An arginine on a loop of the target, a VOC domain-containing protein from Acidithiobacillus thiooxidans, stood out at this binding site. It shared that loop with a proline and an isoleucine, putting a positive charge beside a greasy surface.

The target sequence: MAGNEVLGLSFASLEVRDLEKSKTFFENILGFQVAPIARPNAVVMQTEENLGAFALRWMPDLATSASIKNCGIAIWFRCKDVDALEHSVREAGAIVVSPAQDGPFGRMVVIREPDGRNITFHSA

The starting design, a 74-residue minibinder: SVNSKNYPLVIKDHDGGGGDDDEDDMILMQVYRLLREAMRKGKTEAEFLRILRKDLAELVKANPGITVEVRRLN

Structure prediction before any mutation:
Amino acid sequence: MAGNEVLGLSFASLEVRDLEKSKTFFENILGFQVAPIARPNAVVMQTEENLGAFALRWMPDLATSASIKNCGIAIWFRCKDVDALEHSVREAGAIVVSPAQDGPFGRMVVIREPDGRNITFHSA
Amino acid sequence: SVNSKNYPLVIKDHDGGGGDDDEDDMILMQVYRLLREAMRKGKTEAEFLRILRKDLAELVKANPGITVEVRRLN
Repeated sequence: MAGNEVLGLSFASLEVRDLEKSKTFFENILGFQVAPIARPNAVVMQTEENLGAFALRWMPDLATSASIKNCGIAIWFRCKDVDALEHSVREAGAIVVSPAQDGPFGRMVVIREPDGRNITFHSA
Repeated sequence: SVNSKNYPLVIKDHDGGGGDDDEDDMILMQVYRLLREAMRKGKTEAEFLRILRKDLAELVKANPGITVEVRRLN
């Protein structure tokens, strides 16, 4: 019987204090692409393979970075080359929380994005 | 195939329309989804634009607090 079948995660948004800083970080350091959708105070991020999308939404009243890094949600992205991503983050002077290492989901690295959230990237 | 970067979609809200976060996310999600669907269905630039403009018009009709412009970059 067809009913209320959950089909997958459709969309997400991240509240950010500084939209241009976060856009630059996700685009230039982490390698996401900016979708060609313009709206005041939001940017839609996508990947080349288009396996999902999310928004960055400007929230100037957001709590300090310390309070954000302990929110109740963990975000994991698949990426093709975790070591290259780690290198890009370190070259940009951004924070690598946990260095690239092998784990149950392939190689894994944890980085800190500009508003203080930890994000995991993994190869499997 | 169609390069969507040549056709930025500009979403404008009515003045004083700070919608709630859920409505804003819904609009962004739907515009993104319609863009991707038009890219997948449209074999030519003309067909892509026809599908996209039709689908966006329906979205705007359902959401009268916004407009969506399909611009063309040179």

All structures here were computed, and every verdict on binding was a prediction from a modeled interface, not a measurement.

The starting binder laid its first strand along the target's Pro36 to Arg39 loop. Its first helix brought aspartates to the target's Arg39 and Arg57, and larger side chains to Phe11, Ile37 and Val44. Each variant was made from the running best, initially this design.

In the Asp13Met/Tyr32Met/Leu35Lys variant, the binder's predicted hold on the target was much weaker. Asp13 had formed a salt bridge with the target's Arg39, Tyr32 had hydrogen-bonded to its Gln46 and Asn50, and Leu35 had rested on its Pro36 and Ile37. The edits removed those polar groups and put a charge by a greasy patch, but no reliable bound arrangement emerged to show which mattered.

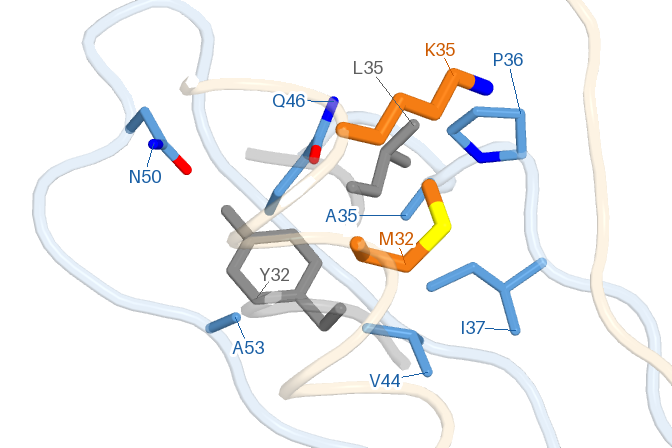
Tyr32Met and Leu35Lys laid onto the earlier pose near target Pro36, Ile37 and Gln46, with old side chains gray, new ones orange and target residues blue. Only one of the repeated predictions is pictured each time, with dashes for its possible hydrogen bonds; some don't hold up in repeat predictions, and the text doesn't count them.

The Asp13Thr variant was predicted to bind the target worse. Threonine still touched and hydrogen-bonded to the target's Arg39, but a neutral side chain could not keep the salt bridge. The strand's pairing also shifted, and binder Leu9 lost both backbone hydrogen bonds to the loop. The charge may have helped hold the strand in register.

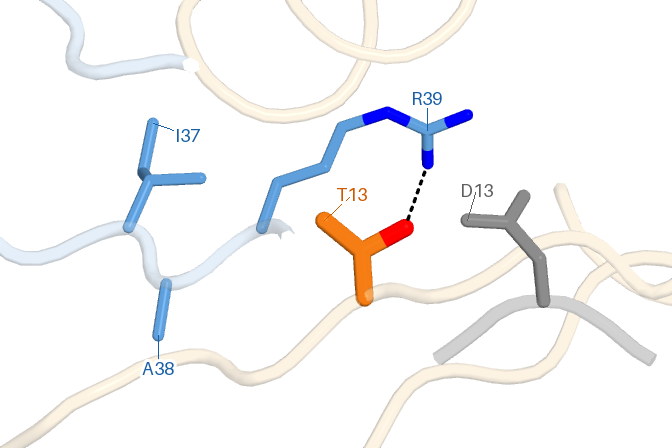
Asp13Thr beside target Ile37, Ala38 and Arg39, with the old binder laid onto the new pose.

With Lys12Arg, the modeled complex seemed just as tightly bound. Neither side chain made lasting contact with the target from this strand position, and the positive charge was preserved. The edit was not kept.

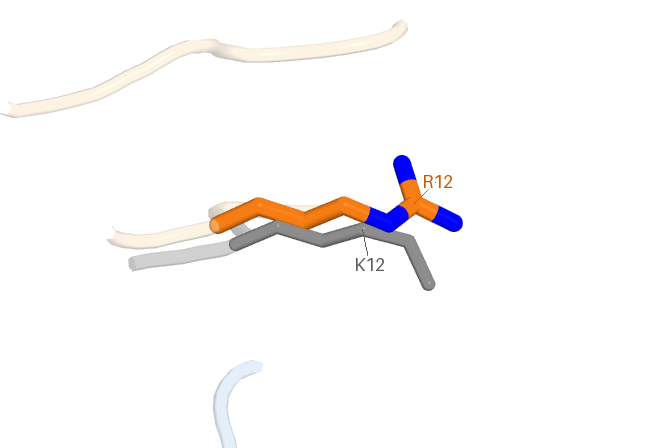
Lys12Arg, with no target residue near enough to draw.

The Leu9Ile/Met29Phe/Arg36Val variant was expected to bind more weakly than the running best. Ile9 kept the backbone bonds but lost leucine's contact with the target's Ile37. Phe29 reached the target's Ser10 as well as Phe11, and Val36 stayed against its Asn50. Binder Tyr32, though unedited, lost its contact with target Ala35 and its hydrogen bond to Gln46, so some of the cost may have been indirect.

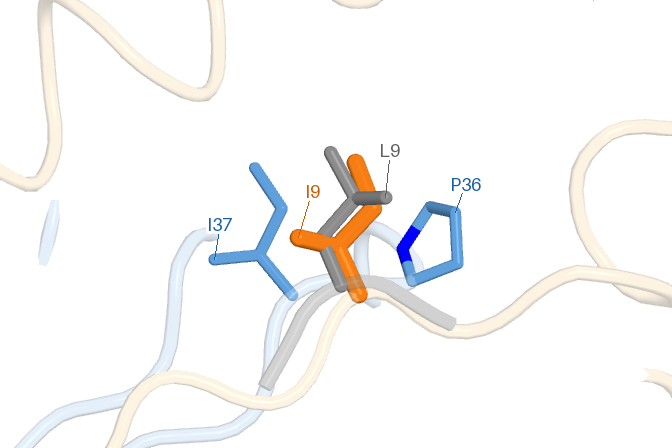
Leu9Ile beside target Pro36 and Ile37.

In the Tyr32Met/Leu35Ile/Arg36Tyr variant, the binder's computed hold was weaker. Met32 covered much of the same surface as tyrosine but made neither hydrogen bond, although Tyr36 picked up one to the target's Gln46. Ile35 touched the target's Ile37 but not Pro36, and binder Ile27 left target Arg39. New contacts elsewhere apparently did not make up the difference.

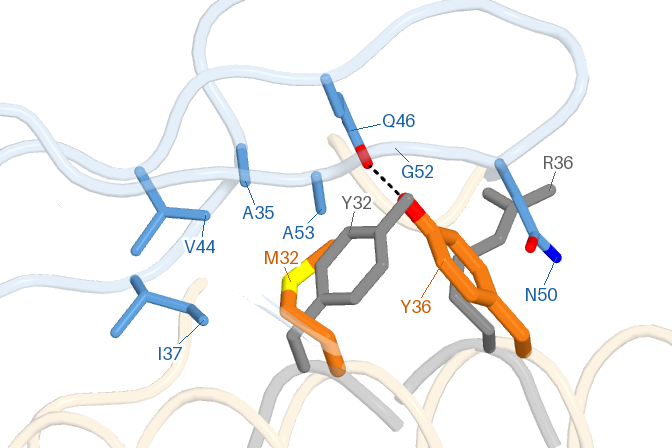
Tyr32Met and Arg36Tyr near target Ile37, Val44, Gln46 and Asn50.

The Leu28His/Met29Gln/Val31Ile variant was predicted to bind far worse, and could not be placed on the target with confidence. Leu28 had nestled against the target's Phe11, Ala42 and Val44, Met29 against Phe11, and Val31 against Ile37. Putting two polar side chains on this hydrophobic surface was a likely cause, though the edits were not tested separately.

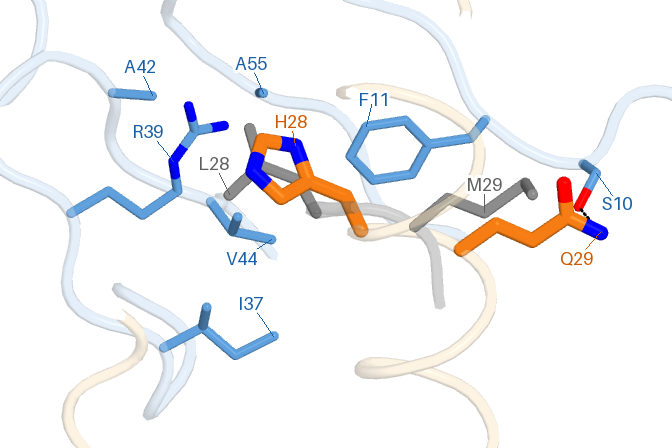
Leu28His and Met29Gln near target Phe11, Ala42 and Val44.

With Gly42Ala, the complex seemed about as tightly bound in the prediction. This binder loop position had no steady contact with the target before or after. A hydrogen bond appeared between binder Arg36 and target Asn50, but the running best stayed as it was.

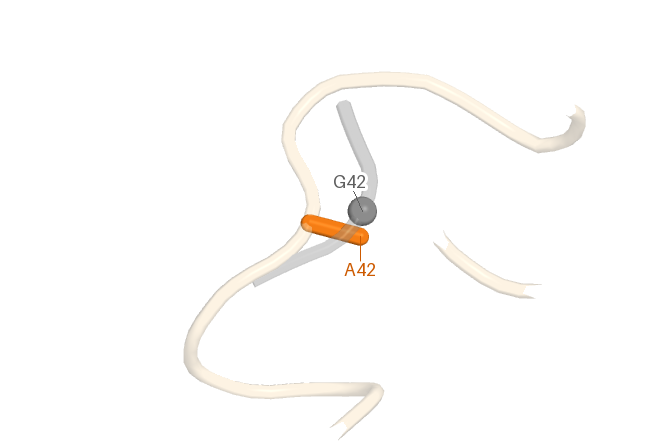
Gly42Ala, with no target residue close enough to show.

One would have expected the Ile11Tyr/Tyr32Ile/Arg36Gln variant to bind far more weakly than the running best. Ile11 had lain against the target's Ile37 and Arg39 while pairing with the backbone of Ala38, and binder Tyr32 and Arg36 had both met target Asn50. No dependable pose remained, perhaps because a bulkier strand residue and the loss of tyrosine's hydroxyl disturbed strand and helix together.

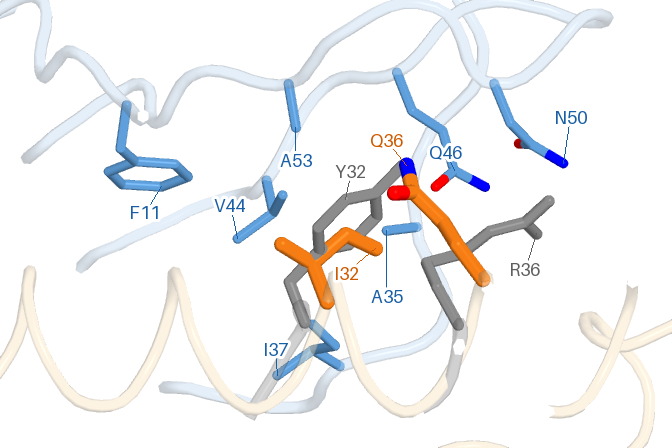
Tyr32Ile and Arg36Gln near target Ile37, Val44, Gln46 and Asn50.

In the Asp25Tyr/Leu28Arg/Met29Arg variant, the predicted hold was much weaker, and the binder's position became uncertain. Asp25 had hydrogen-bonded to the target's Ser13 and paired with its Arg57. That acid was gone, and both binder residues covering target Phe11 had become arginines. Burying positive charges is costly, and probably more so at a site with arginines of its own.

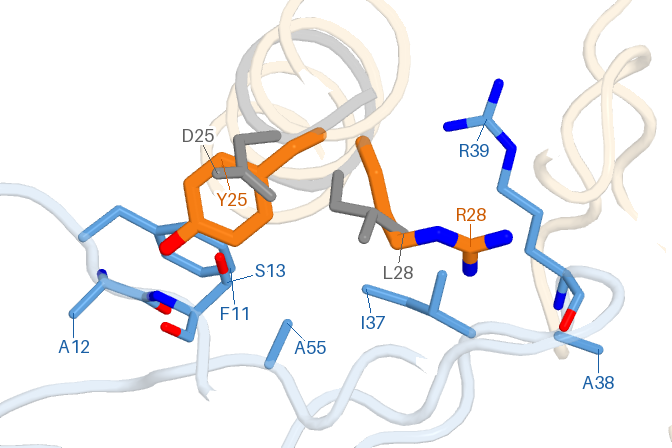
Leu28Arg and Asp25Tyr laid onto the earlier pose near target Phe11, Ser13 and Arg39.

The Leu9Phe variant bound the target worse in the model. Leucine had leaned on the target's Ile37 while its backbone bonded to Pro36 and Ala38, whereas phenylalanine only grazed Pro36. Binder Ile11 took over a backbone bond to that proline and lost its packing against target Arg39, suggesting that the strand slid to accommodate the ring.

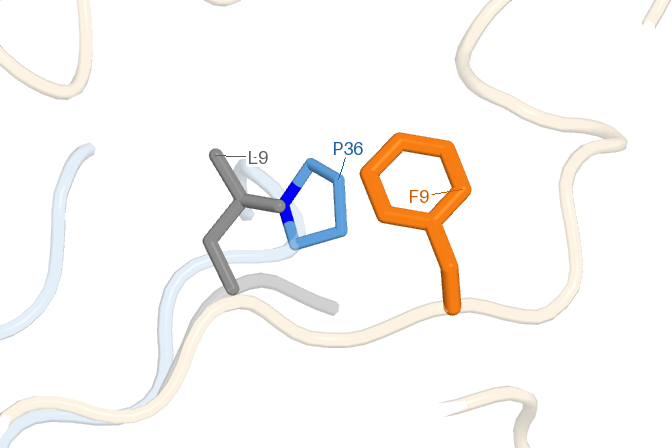
Leu9Phe beside target Pro36, with the old binder laid onto the new pose.

With Leu9Tyr, the modeled complex seemed more loosely bound. Tyrosine likewise gave up both backbone bonds and merely brushed the target's Pro36. Binder Val10 moved onto target Pro36 and Ile37, while binder Ile11 stopped packing against Ile37 and Arg39. Two similar results suggested that an aromatic ring fitted poorly here.

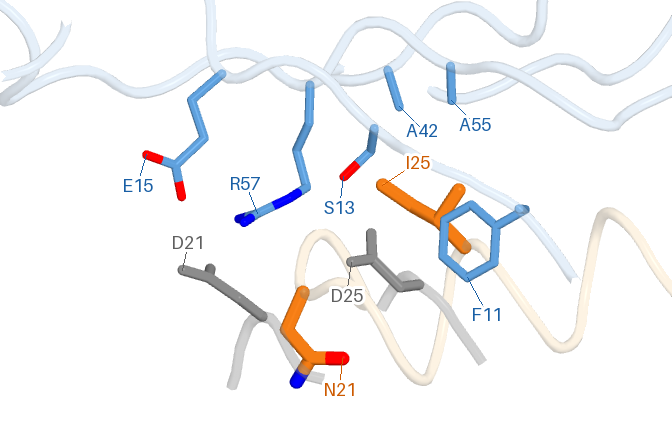
Leu9Tyr, with the old binder laid onto the new pose and no target residue near enough to draw.

Compared with the running best, the Leu9Met/Asp21Asn/Asp25Ile variant was expected to bind far more weakly. Both aspartates had formed salt bridges with the target's Arg57, and neither replacement carried a charge. Losing both was a plausible cause, but the strand's Leu9 changed too, and there was no trustworthy structure to inspect.

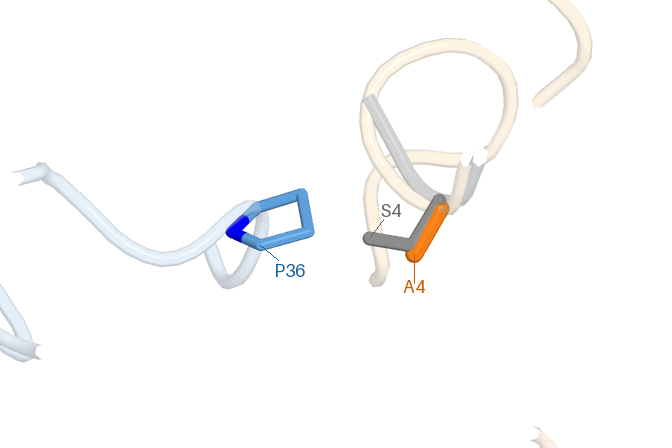
Asp25Ile and Asp21Asn near target Ser13, Glu15 and Arg57.

In the Ser4Ala variant, the binder's predicted hold was essentially unchanged. Serine and alanine each just skimmed the target's Pro36 from a binder loop, so the hydroxyl seemed dispensable. Binder Arg36 again gained a hydrogen bond to target Asn50, and the edit was left behind.

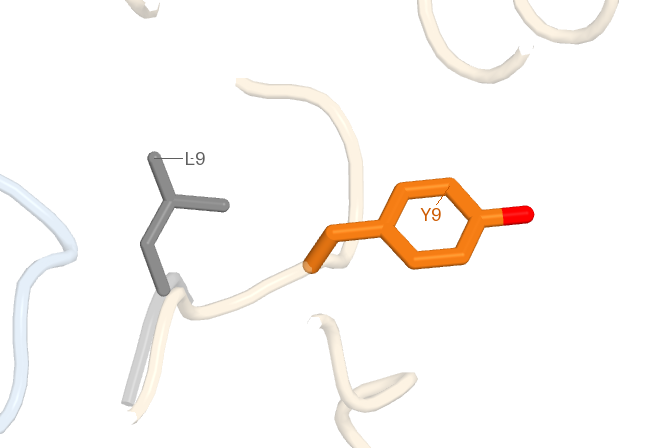
Ser4Ala beside target Pro36.

The Val10Met/Asp13Gln/Asp25Leu variant was computed to bind far worse, with no convincing docked position. Val10 had made only glancing contact with the target's Ala38, but Asp13 and Asp25 had paired with its Arg39 and Arg57. Taking a partner from each arginine probably mattered more, though the edits came as a set.

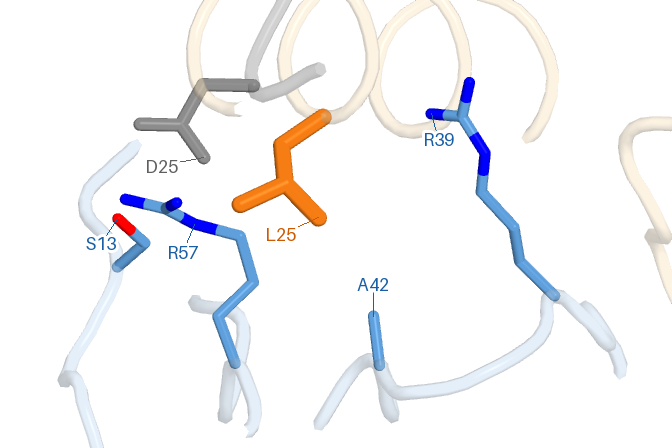
Asp25Leu laid onto the earlier pose near target Ser13, Arg39, Ala42 and Arg57.

With Lys5Leu, the predicted complex seemed just as tightly bound. Leucine settled against the target's Pro36, which lysine had hardly reached. One more greasy contact from a binder loop apparently counted for little, and the edit was not carried forward.

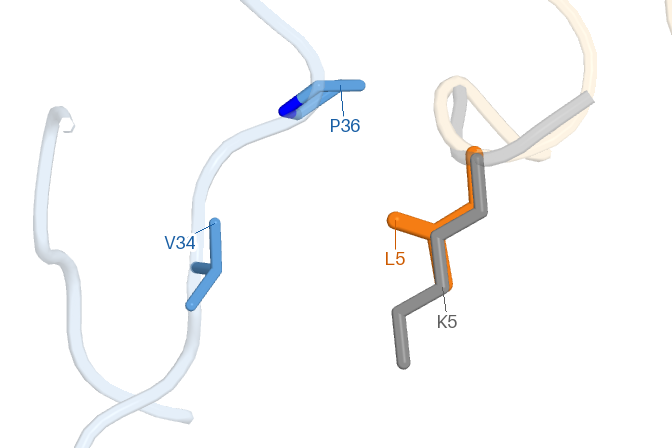
Lys5Leu beside target Val34 and Pro36.

One would have expected the Tyr32His variant to bind more tightly than the running best, and it took over that role. The smaller ring kept the hydrogen bond to the target's Gln46 and the packing against Ile37, Val44 and Ala53, while giving up Ala35 and Asn50. Elsewhere, binder Asp24 gained a salt bridge with target Arg57, and the backbone of binder Ile11 gained a hydrogen bond to target Arg39. The binder's Ile27 and Leu35 lost contact with target Arg39 and Ile37, respectively. Histidine, which unlike methionine or isoleucine offers both a ring and good hydrogen bonding, may have let the helix settle more favorably.

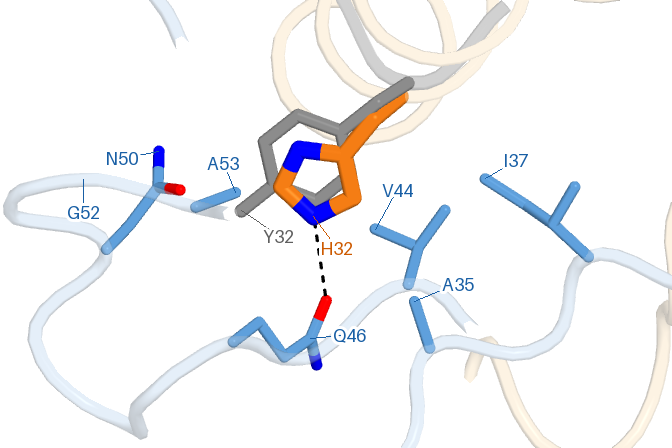
Tyr32His among target Ile37, Val44, Gln46, Asn50 and Ala53.

In the Leu9Ile/Gly19Leu/Asp21Asn variant, built on Tyr32His, the binder's predicted hold was stronger, and all three edits were kept. Ile9 preserved the backbone bonds to the target's Pro36 and Ala38, and Leu19, in a binder loop, lightly touched its Arg39. Asn21 still lay against target Arg57, giving up the salt bridge but also removing a negative charge close to target Glu15. That relief may have been worthwhile with binder Asp24 and Asp25 both pairing with Arg57. Binder Arg36 lost a hydrogen bond to target Gln46. No single edit could be credited, and Leu9Ile and Asp21Asn had each appeared in a losing combination.

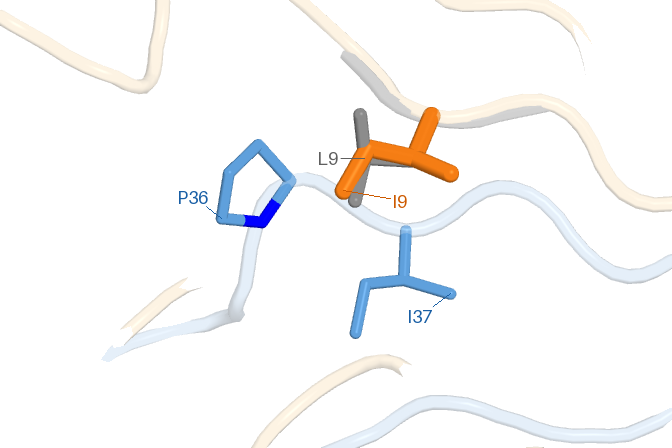
Leu9Ile next to target Pro36 and Ile37.

The best design overall thus carried Leu9Ile/Gly19Leu/Asp21Asn/Tyr32His. It was predicted to bind far better than the start, with a confidently modeled interface.

Its sequence: SVNSKNYPIVIKDHDGGGLDNDEDDMILMQVHRLLREAMRKGKTEAEFLRILRKDLAELVKANPGITVEVRRLN

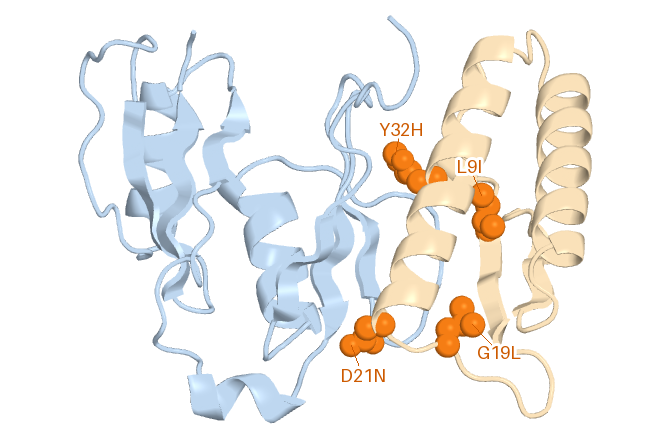
The whole final complex, with the target pale blue, the binder pale orange and side chains that differ from the start as orange spheres.

The predictions favored a binder strand paired with the backbone of the target's Pro36 and Ala38, with leucine or isoleucine at binder position 9, isoleucine at 11, and aspartate at 13 facing target Arg39. On the binder's helix, they favored acids at 24 and 25 for the target's arginines, while position 21, near target Glu15, could be neutral. Hydrophobic side chains at binder positions 28, 29, 31 and 35 covered the target's Phe11, Val44, Ile37 and Pro36. At binder position 32, histidine did best of the residues tried, offering a compact ring that hydrogen-bonded to target Gln46.

The clearest things to avoid, each shown by single edits, were aromatic rings at binder position 9 and trading the acid at 13 for threonine. Combinations that removed the binder's Asp25, or put polar or positive side chains at 28 and 29, were predicted to bind far worse. The substitutions tried at binder positions 4, 5, 12 and 42 made little difference.